The binder, a nanobody, covers a patch of the Spiroplasma 50S ribosomal protein L7Ae made of a short strand, flanking helices and nearby loops. All structures and binding effects here are predictions from modelled interfaces, not measurements.

Target: MGLDLDKILGSLGIISSTGKLIYGSKLFDQIKSQKVKIIFTTSDMGKSQLKKINDKANFYNVKIINNLFDSEKLSKAIGKTNIKSVGVSDENFVKLLLNKIE

Starting nanobody, the first reference: QVQLVESGGGLVQAGGSLRLSCAASGRPFIIDTMGWFRQAPGKEREIVGAIIQAIDETYYADSVRGRVTISRDYAQNTVYLQMNSLKPEDTAVYYCAASFGGLTYSNLREGNFDYWGQGTQVTVSS

Numbering runs sequentially along each chain, and mutations are always in the binder.

## Candidate 1

Gly101→Ser + Leu103→Thr changes two CDR3 residues: the glycine grazes target Lys63, Ile64 and Ile65, the leucine target Asn58. The predicted outcome is no real change in binding. Ser101 packs on Lys63 and hydrogen-bonds to Ile64's backbone, while Thr103 stays marginal. The added contacts bring no evident advantage, and the reference stays.

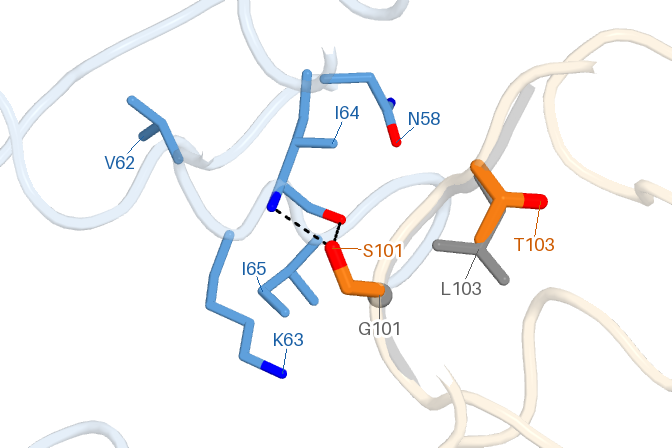
Gly101→Ser + Leu103→Thr near target Asn58 and Lys63 to Ile65, with old side chains gray, new ones orange and the target blue. The close-ups each come from a single predicted structure, whose polar contacts are dashed; the text follows the consensus of the predictions, so the two can differ.

## Candidate 2

In Phe29→Ile + Asn107→Thr, the CDR1 phenylalanine packs on target Met1, and the CDR3 asparagine packs on target Asn58, hydrogen-bonding to its side chain and backbone. The predicted effect is favorable, making this the reference.

Ile29 has no steady contact, and Thr107 loses only the backbone bond. Binder Ile30 gains packing on target Leu68, while binder Arg27 loses its salt bridge to target Asp4 and two backbone bonds. CDR1 may settle better this way, but neither mutation is isolated.

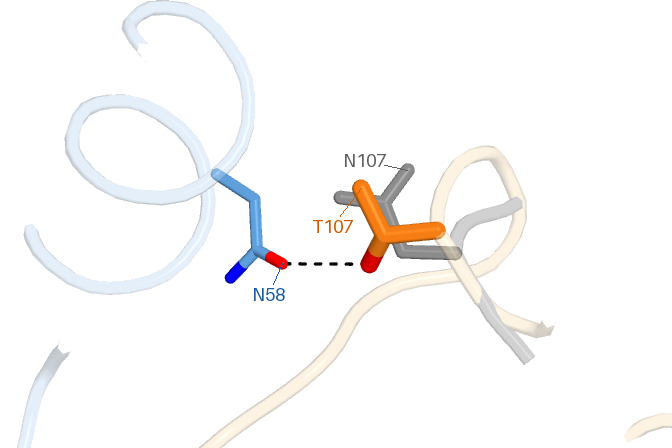
Asn107→Thr beside target Asn58.

## Candidate 3

Ala54→Val + Leu103→Ile alters a CDR2 alanine skimming target Leu50, Asn54 and Asn66, and a leucine whose backbone now hydrogen-bonds to that same Asn54. The pair is expected to weaken the complex. Val54 packs on Leu50 and Asn54, but position 103 loses its bond, and binder Thr104 shifts from target Asn58 to Asn54. CDR3's displacement may outweigh the added packing.

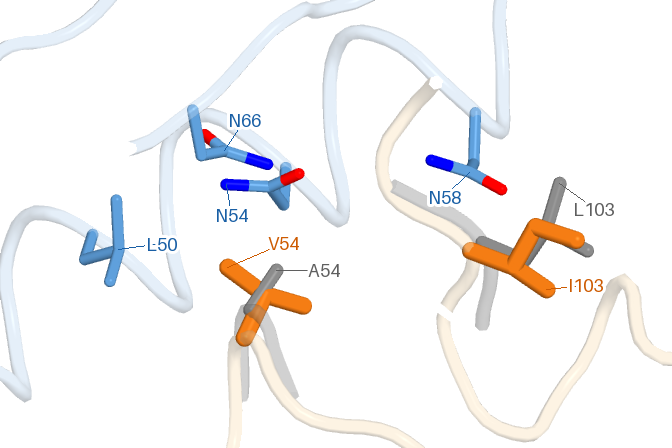
Ala54→Val + Leu103→Ile with target Leu50, Asn54, Asn58 and Asn66.

## Candidate 4

Ile30→Tyr + Ser99→Lys replaces an isoleucine packed against target Leu3 and Leu68 and a CDR3 serine brushing target Lys63. The outcome is a large predicted loss of binding, with no reliable placement of the binder. Tyrosine may fit the leucine patch poorly, or the new lysine may repel Lys63.

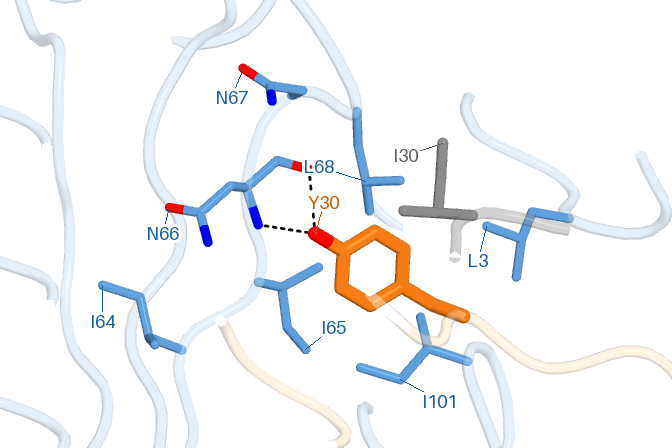
Ile30→Tyr near target Leu3, Leu68 and Ile101.

## Candidate 5

In Phe100→Met + Leu103→Tyr, the CDR3 phenylalanine lies against target Lys63, Ile65, Leu98, Ile101 and Glu102, and the leucine's backbone bonds to target Asn54. The computed effect is strongly unfavorable. Met100 retains only Ile101 and Glu102, and Tyr103 merely grazes Asn58 and Lys63. A flexible chain probably covers this largely nonpolar surface less well than a ring, though Tyr103 may contribute.

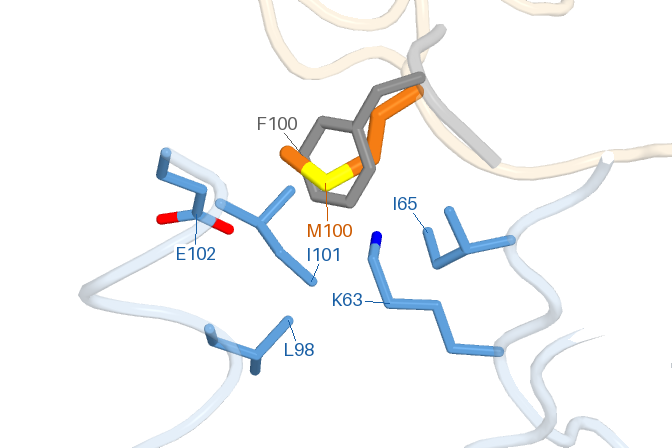
Phe100→Met with target Lys63, Ile65, Leu98, Ile101 and Glu102.

## Candidate 6

Asp32→Glu + Gly102→Val changes a CDR1 aspartate hydrogen-bonded to target Asn66 and a CDR3 glycine whose backbone bonds to target Asn58 and to Ile64's backbone. This is expected to weaken the complex greatly, and no trustworthy pose emerges. Such close backbone pairing may leave no room for valine, and glutamate may overreach Asn66.

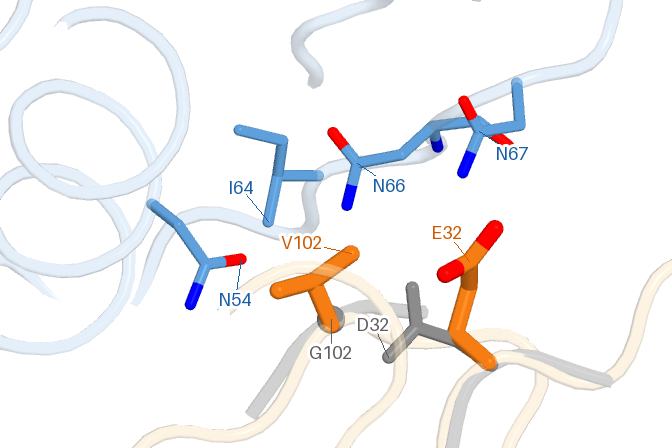
Asp32→Glu + Gly102→Val laid onto the reference pose, near target Asn54, Ile64 and Asn66.

## Candidate 7

Asp32→Pro + Gly102→Asn changes the same partners of target Asn66, Asn58 and Ile64. The outcome is a steep predicted loss of binding, without a dependable pose. Proline cannot supply aspartate's side-chain hydrogen bond, and asparagine could crowd the target strand.

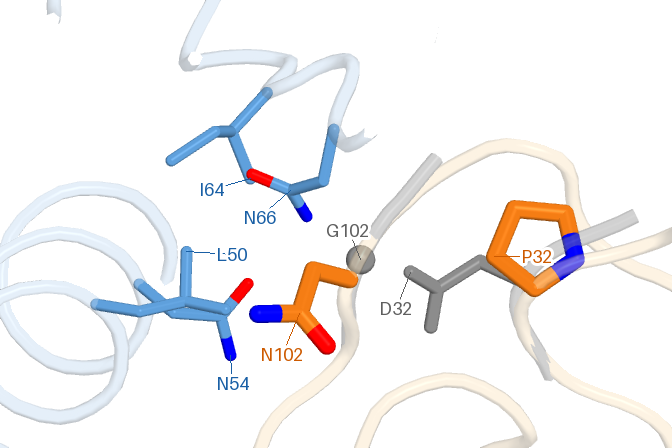
Asp32→Pro + Gly102→Asn laid onto the reference pose, near target Asn54, Ile64 and Asn66.

## Candidate 8

Ile30→Ser + Ala54→Asn puts polar residues where isoleucine packs on target Leu3 and Leu68 and alanine skims target Leu50, Asn54 and Asn66. The predicted effect is very unfavorable, and the binder's position is uncertain. Losing hydrophobic cover over the leucines is a plausible cause, inseparable here from the CDR2 change.

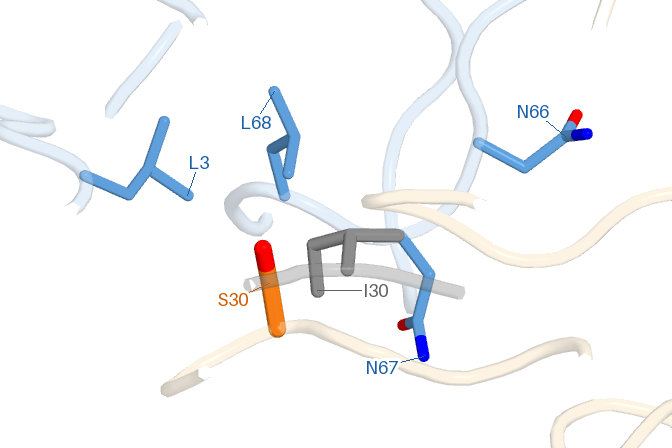
Ile30→Ser near target Leu3 and Leu68.

## Candidate 9

Asp32→Glu + Gly102→Asn again replaces the residues bonding to target Asn66, Asn58 and Ile64. It is expected to weaken the complex severely, and yields no credible pose. Even with the acid preserved, the geometry seems demanding, but Gly102 has only changed alongside Asp32, so either could be responsible.

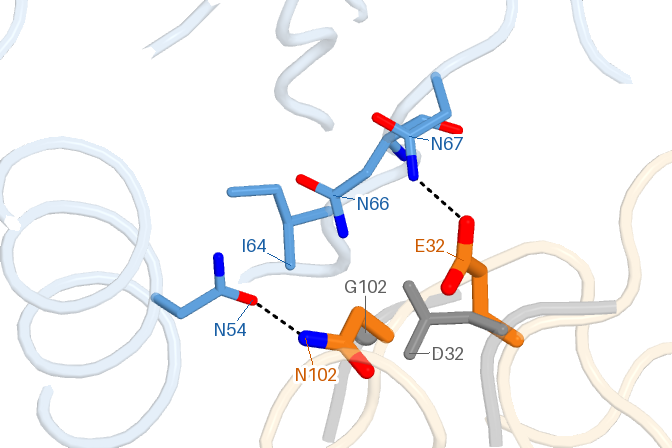
Asp32→Glu + Gly102→Asn near target Asn54, Ile64 and Asn66.

## Candidate 10

Ile30→Arg + Phe100→Tyr changes the residue on target Leu3 and Leu68 and the ring on the Ile65, Leu98 and Ile101 surface. The predicted outcome is a loss of binding. Arg30 keeps Leu68 and bonds to target Asn67's backbone but leaves Leu3. Tyr100 bonds to target Glu102 but leaves Leu98. The new hydrogen bonds apparently fail to repay the lost hydrophobic packing.

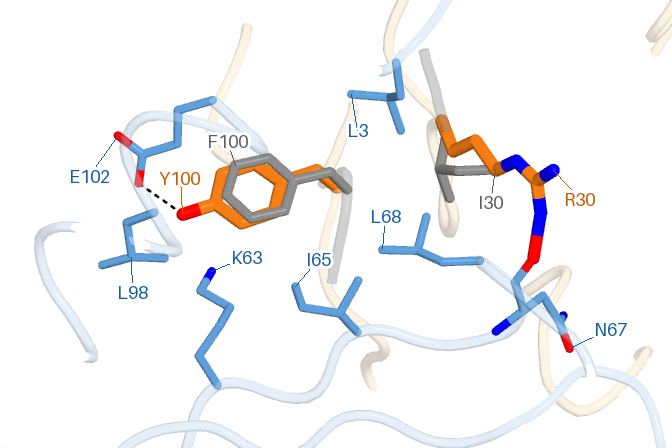
Ile30→Arg + Phe100→Tyr with target Leu3, Asn67, Leu68, Leu98 and Glu102.

## Candidate 11

In Ala54→Tyr + Thr104→Ser, the alanine hardly reaches target Leu50, Asn54 and Asn66, while the CDR3 threonine bonds to target Asp55 and packs on Asn58. The computed effect is favorable, and this becomes the reference.

Tyr54 packs on all the residues alanine skimmed. Ser104 keeps threonine's contacts and adds a bond from its backbone to Asn58, and binder Ile30 gains target Ile101. The ring plausibly fills spare space, though serine may share the credit.

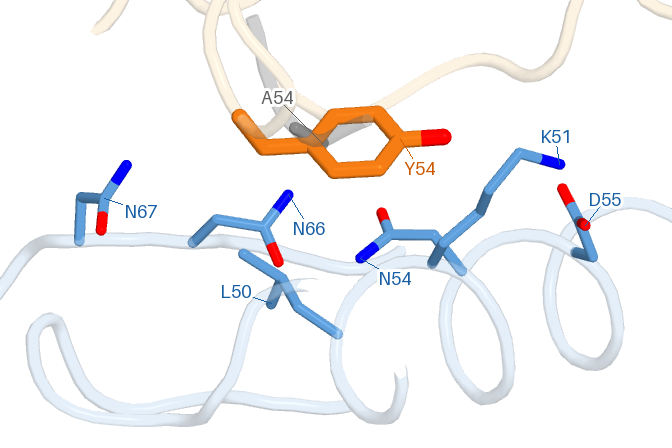
Ala54→Tyr with target Leu50, Asn54 and Asn66.

## Candidate 12

Asp32→Tyr + Phe100→Asn replaces the hydrogen-bond partner of target Asn66 and the ring covering target Ile65 and its neighbors. This is expected to weaken the complex sharply. Tyr32 has no stable contact, and Asn100 only brushes the target. Binder Ile30 loses target Leu68 and Ile101, and binder Asp114 loses its salt bridge to target Lys63. Despite new contacts from binder Arg27 and Ile31, the interface seems to loosen broadly.

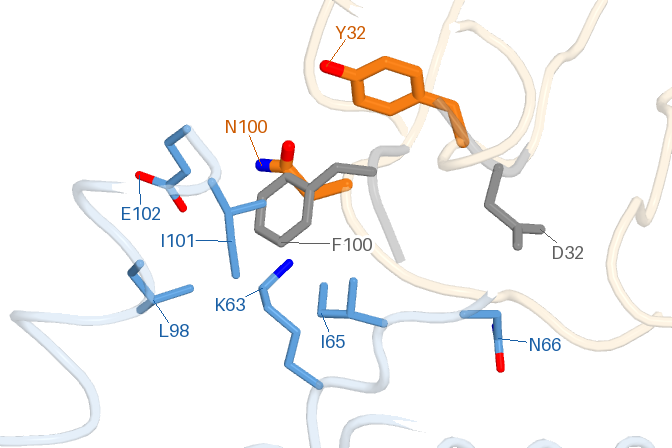
Asp32→Tyr + Phe100→Asn near target Lys63, Ile65, Asn66 and Leu98.

## Candidate 13

Tyr54→Arg + Tyr115→Phe changes the ring on target Leu50, Asn54 and Asn66 and a CDR3 tyrosine just reaching target Glu102. The outcome is a large predicted loss of binding, with no reliable pose. Arginine may be unwelcome beside a helix bearing target Lys47 and Lys51, although Phe115 cannot be excluded.

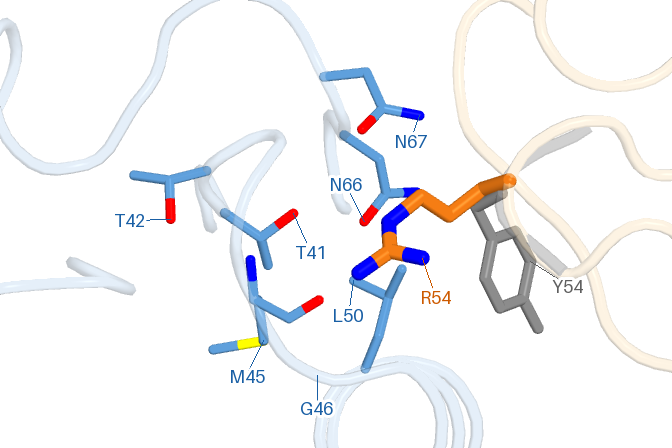
Tyr54→Arg laid onto the reference pose, near target Leu50, Asn66 and Asn67.

## Candidate 14

Pro28→Thr + Leu103→Ser changes a CDR1 proline grazing target Gly2 and Leu3 and a leucine now only grazing target Asn58. The predicted effect is strongly unfavorable. Thr28 has no steady contact and Ser103 remains marginal. Binder Arg27 gains contacts, but Ile30, Tyr54 and Phe100 lose target Leu68, Asn66 and Ile101, respectively. The mutated residues' contacts don't explain this; loop shape might.

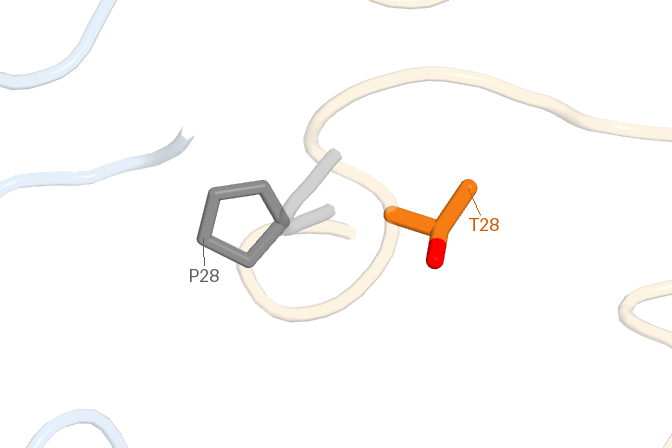
Pro28→Thr with the old binder laid onto the new pose and no target residue close enough to draw.

## Candidate 15

Ser104→Gly + Thr107→Asn changes two residues that pack on and bond to target Asn58, the serine also bonding to Asp55. It is expected to leave the complex about unchanged, so the reference stays. Gly104 keeps only its backbone bond, while Asn107 regains the bond to Asn58's backbone. Binder Tyr54 trades target Asn66 for Lys51 and a bond to Asp55, so gains and losses may cancel.

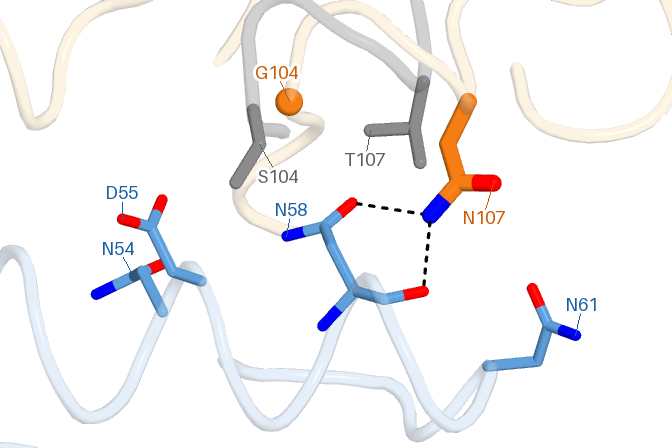
Ser104→Gly + Thr107→Asn with target Asp55 and Asn58.

## Candidate 16

Ile30→Leu + Gly101→Met replaces the isoleucine on target Leu3, Leu68 and Ile101 and the glycine skimming target Lys63 and Ile64. The predicted outcome is a major loss of binding, without a trustworthy pose. Methionine may be too bulky where serine appeared tolerable, or isoleucine's particular shape may matter.

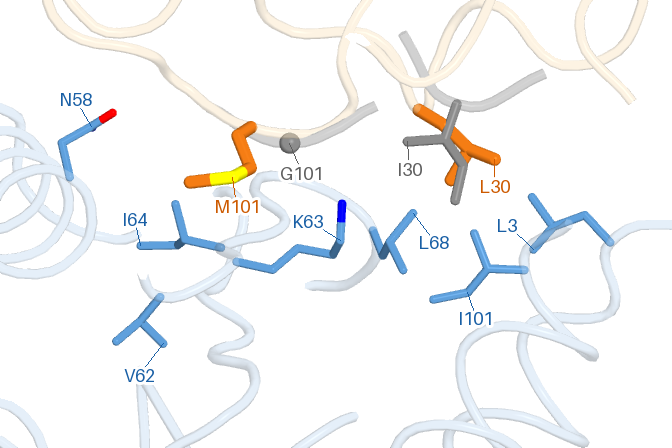
Ile30→Leu + Gly101→Met near target Leu3, Lys63, Ile64, Leu68 and Ile101.

## What the predictions favor

The best design is candidate 11, carrying Phe29→Ile + Ala54→Tyr + Thr104→Ser + Asn107→Thr. It has a confidently modelled interface and is predicted to bind far better than the start.

Final sequence: QVQLVESGGGLVQAGGSLRLSCAASGRPIIIDTMGWFRQAPGKEREIVGAIIQYIDETYYADSVRGRVTISRDYAQNTVYLQMNSLKPEDTAVYYCAASFGGLSYSTLREGNFDYWGQGTQVTVSS

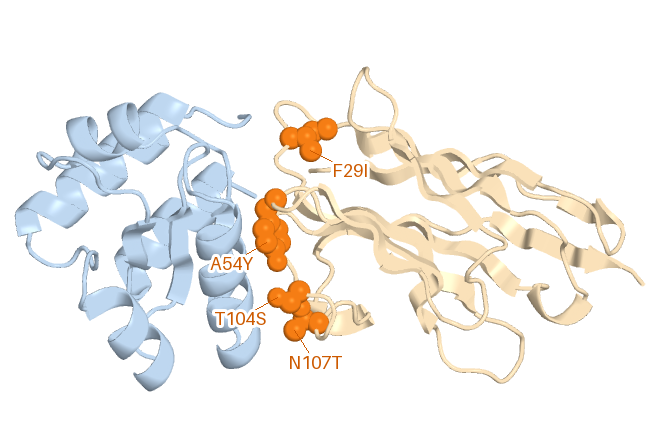
The final complex, with the target pale blue, the binder pale orange and side chains that differ from the start as orange spheres.

Since mutations came in pairs, individual preferences are inferences. The predictions favor hydrophobic cover from binder Ile30 on target Leu3, Leu68 and Ile101, and from Phe100 on target Ile65, Leu98 and Ile101. They favor an aromatic tyrosine at binder position 54 against target Leu50, Asn54 and Asn66, with Ile55 alongside on target Lys47 and Lys51.

Among polar contacts, they favor keeping binder Asp32 on target Asn66 and Gly102 against the target strand. Binder Asp114 pairs with target Lys63, though it is never varied. Small hydrogen-bonding residues at binder 104 and 107 suit target Asp55 and Asn58, with some latitude.

Avoid trading hydrophobic packing for hydrogen bonds, adding bulk at binder 101 or 102, or introducing positive charge near the target's lysines. Treat binder Pro28 and Leu103 cautiously too, since residues that scarcely touch the target may still shape the loops that do.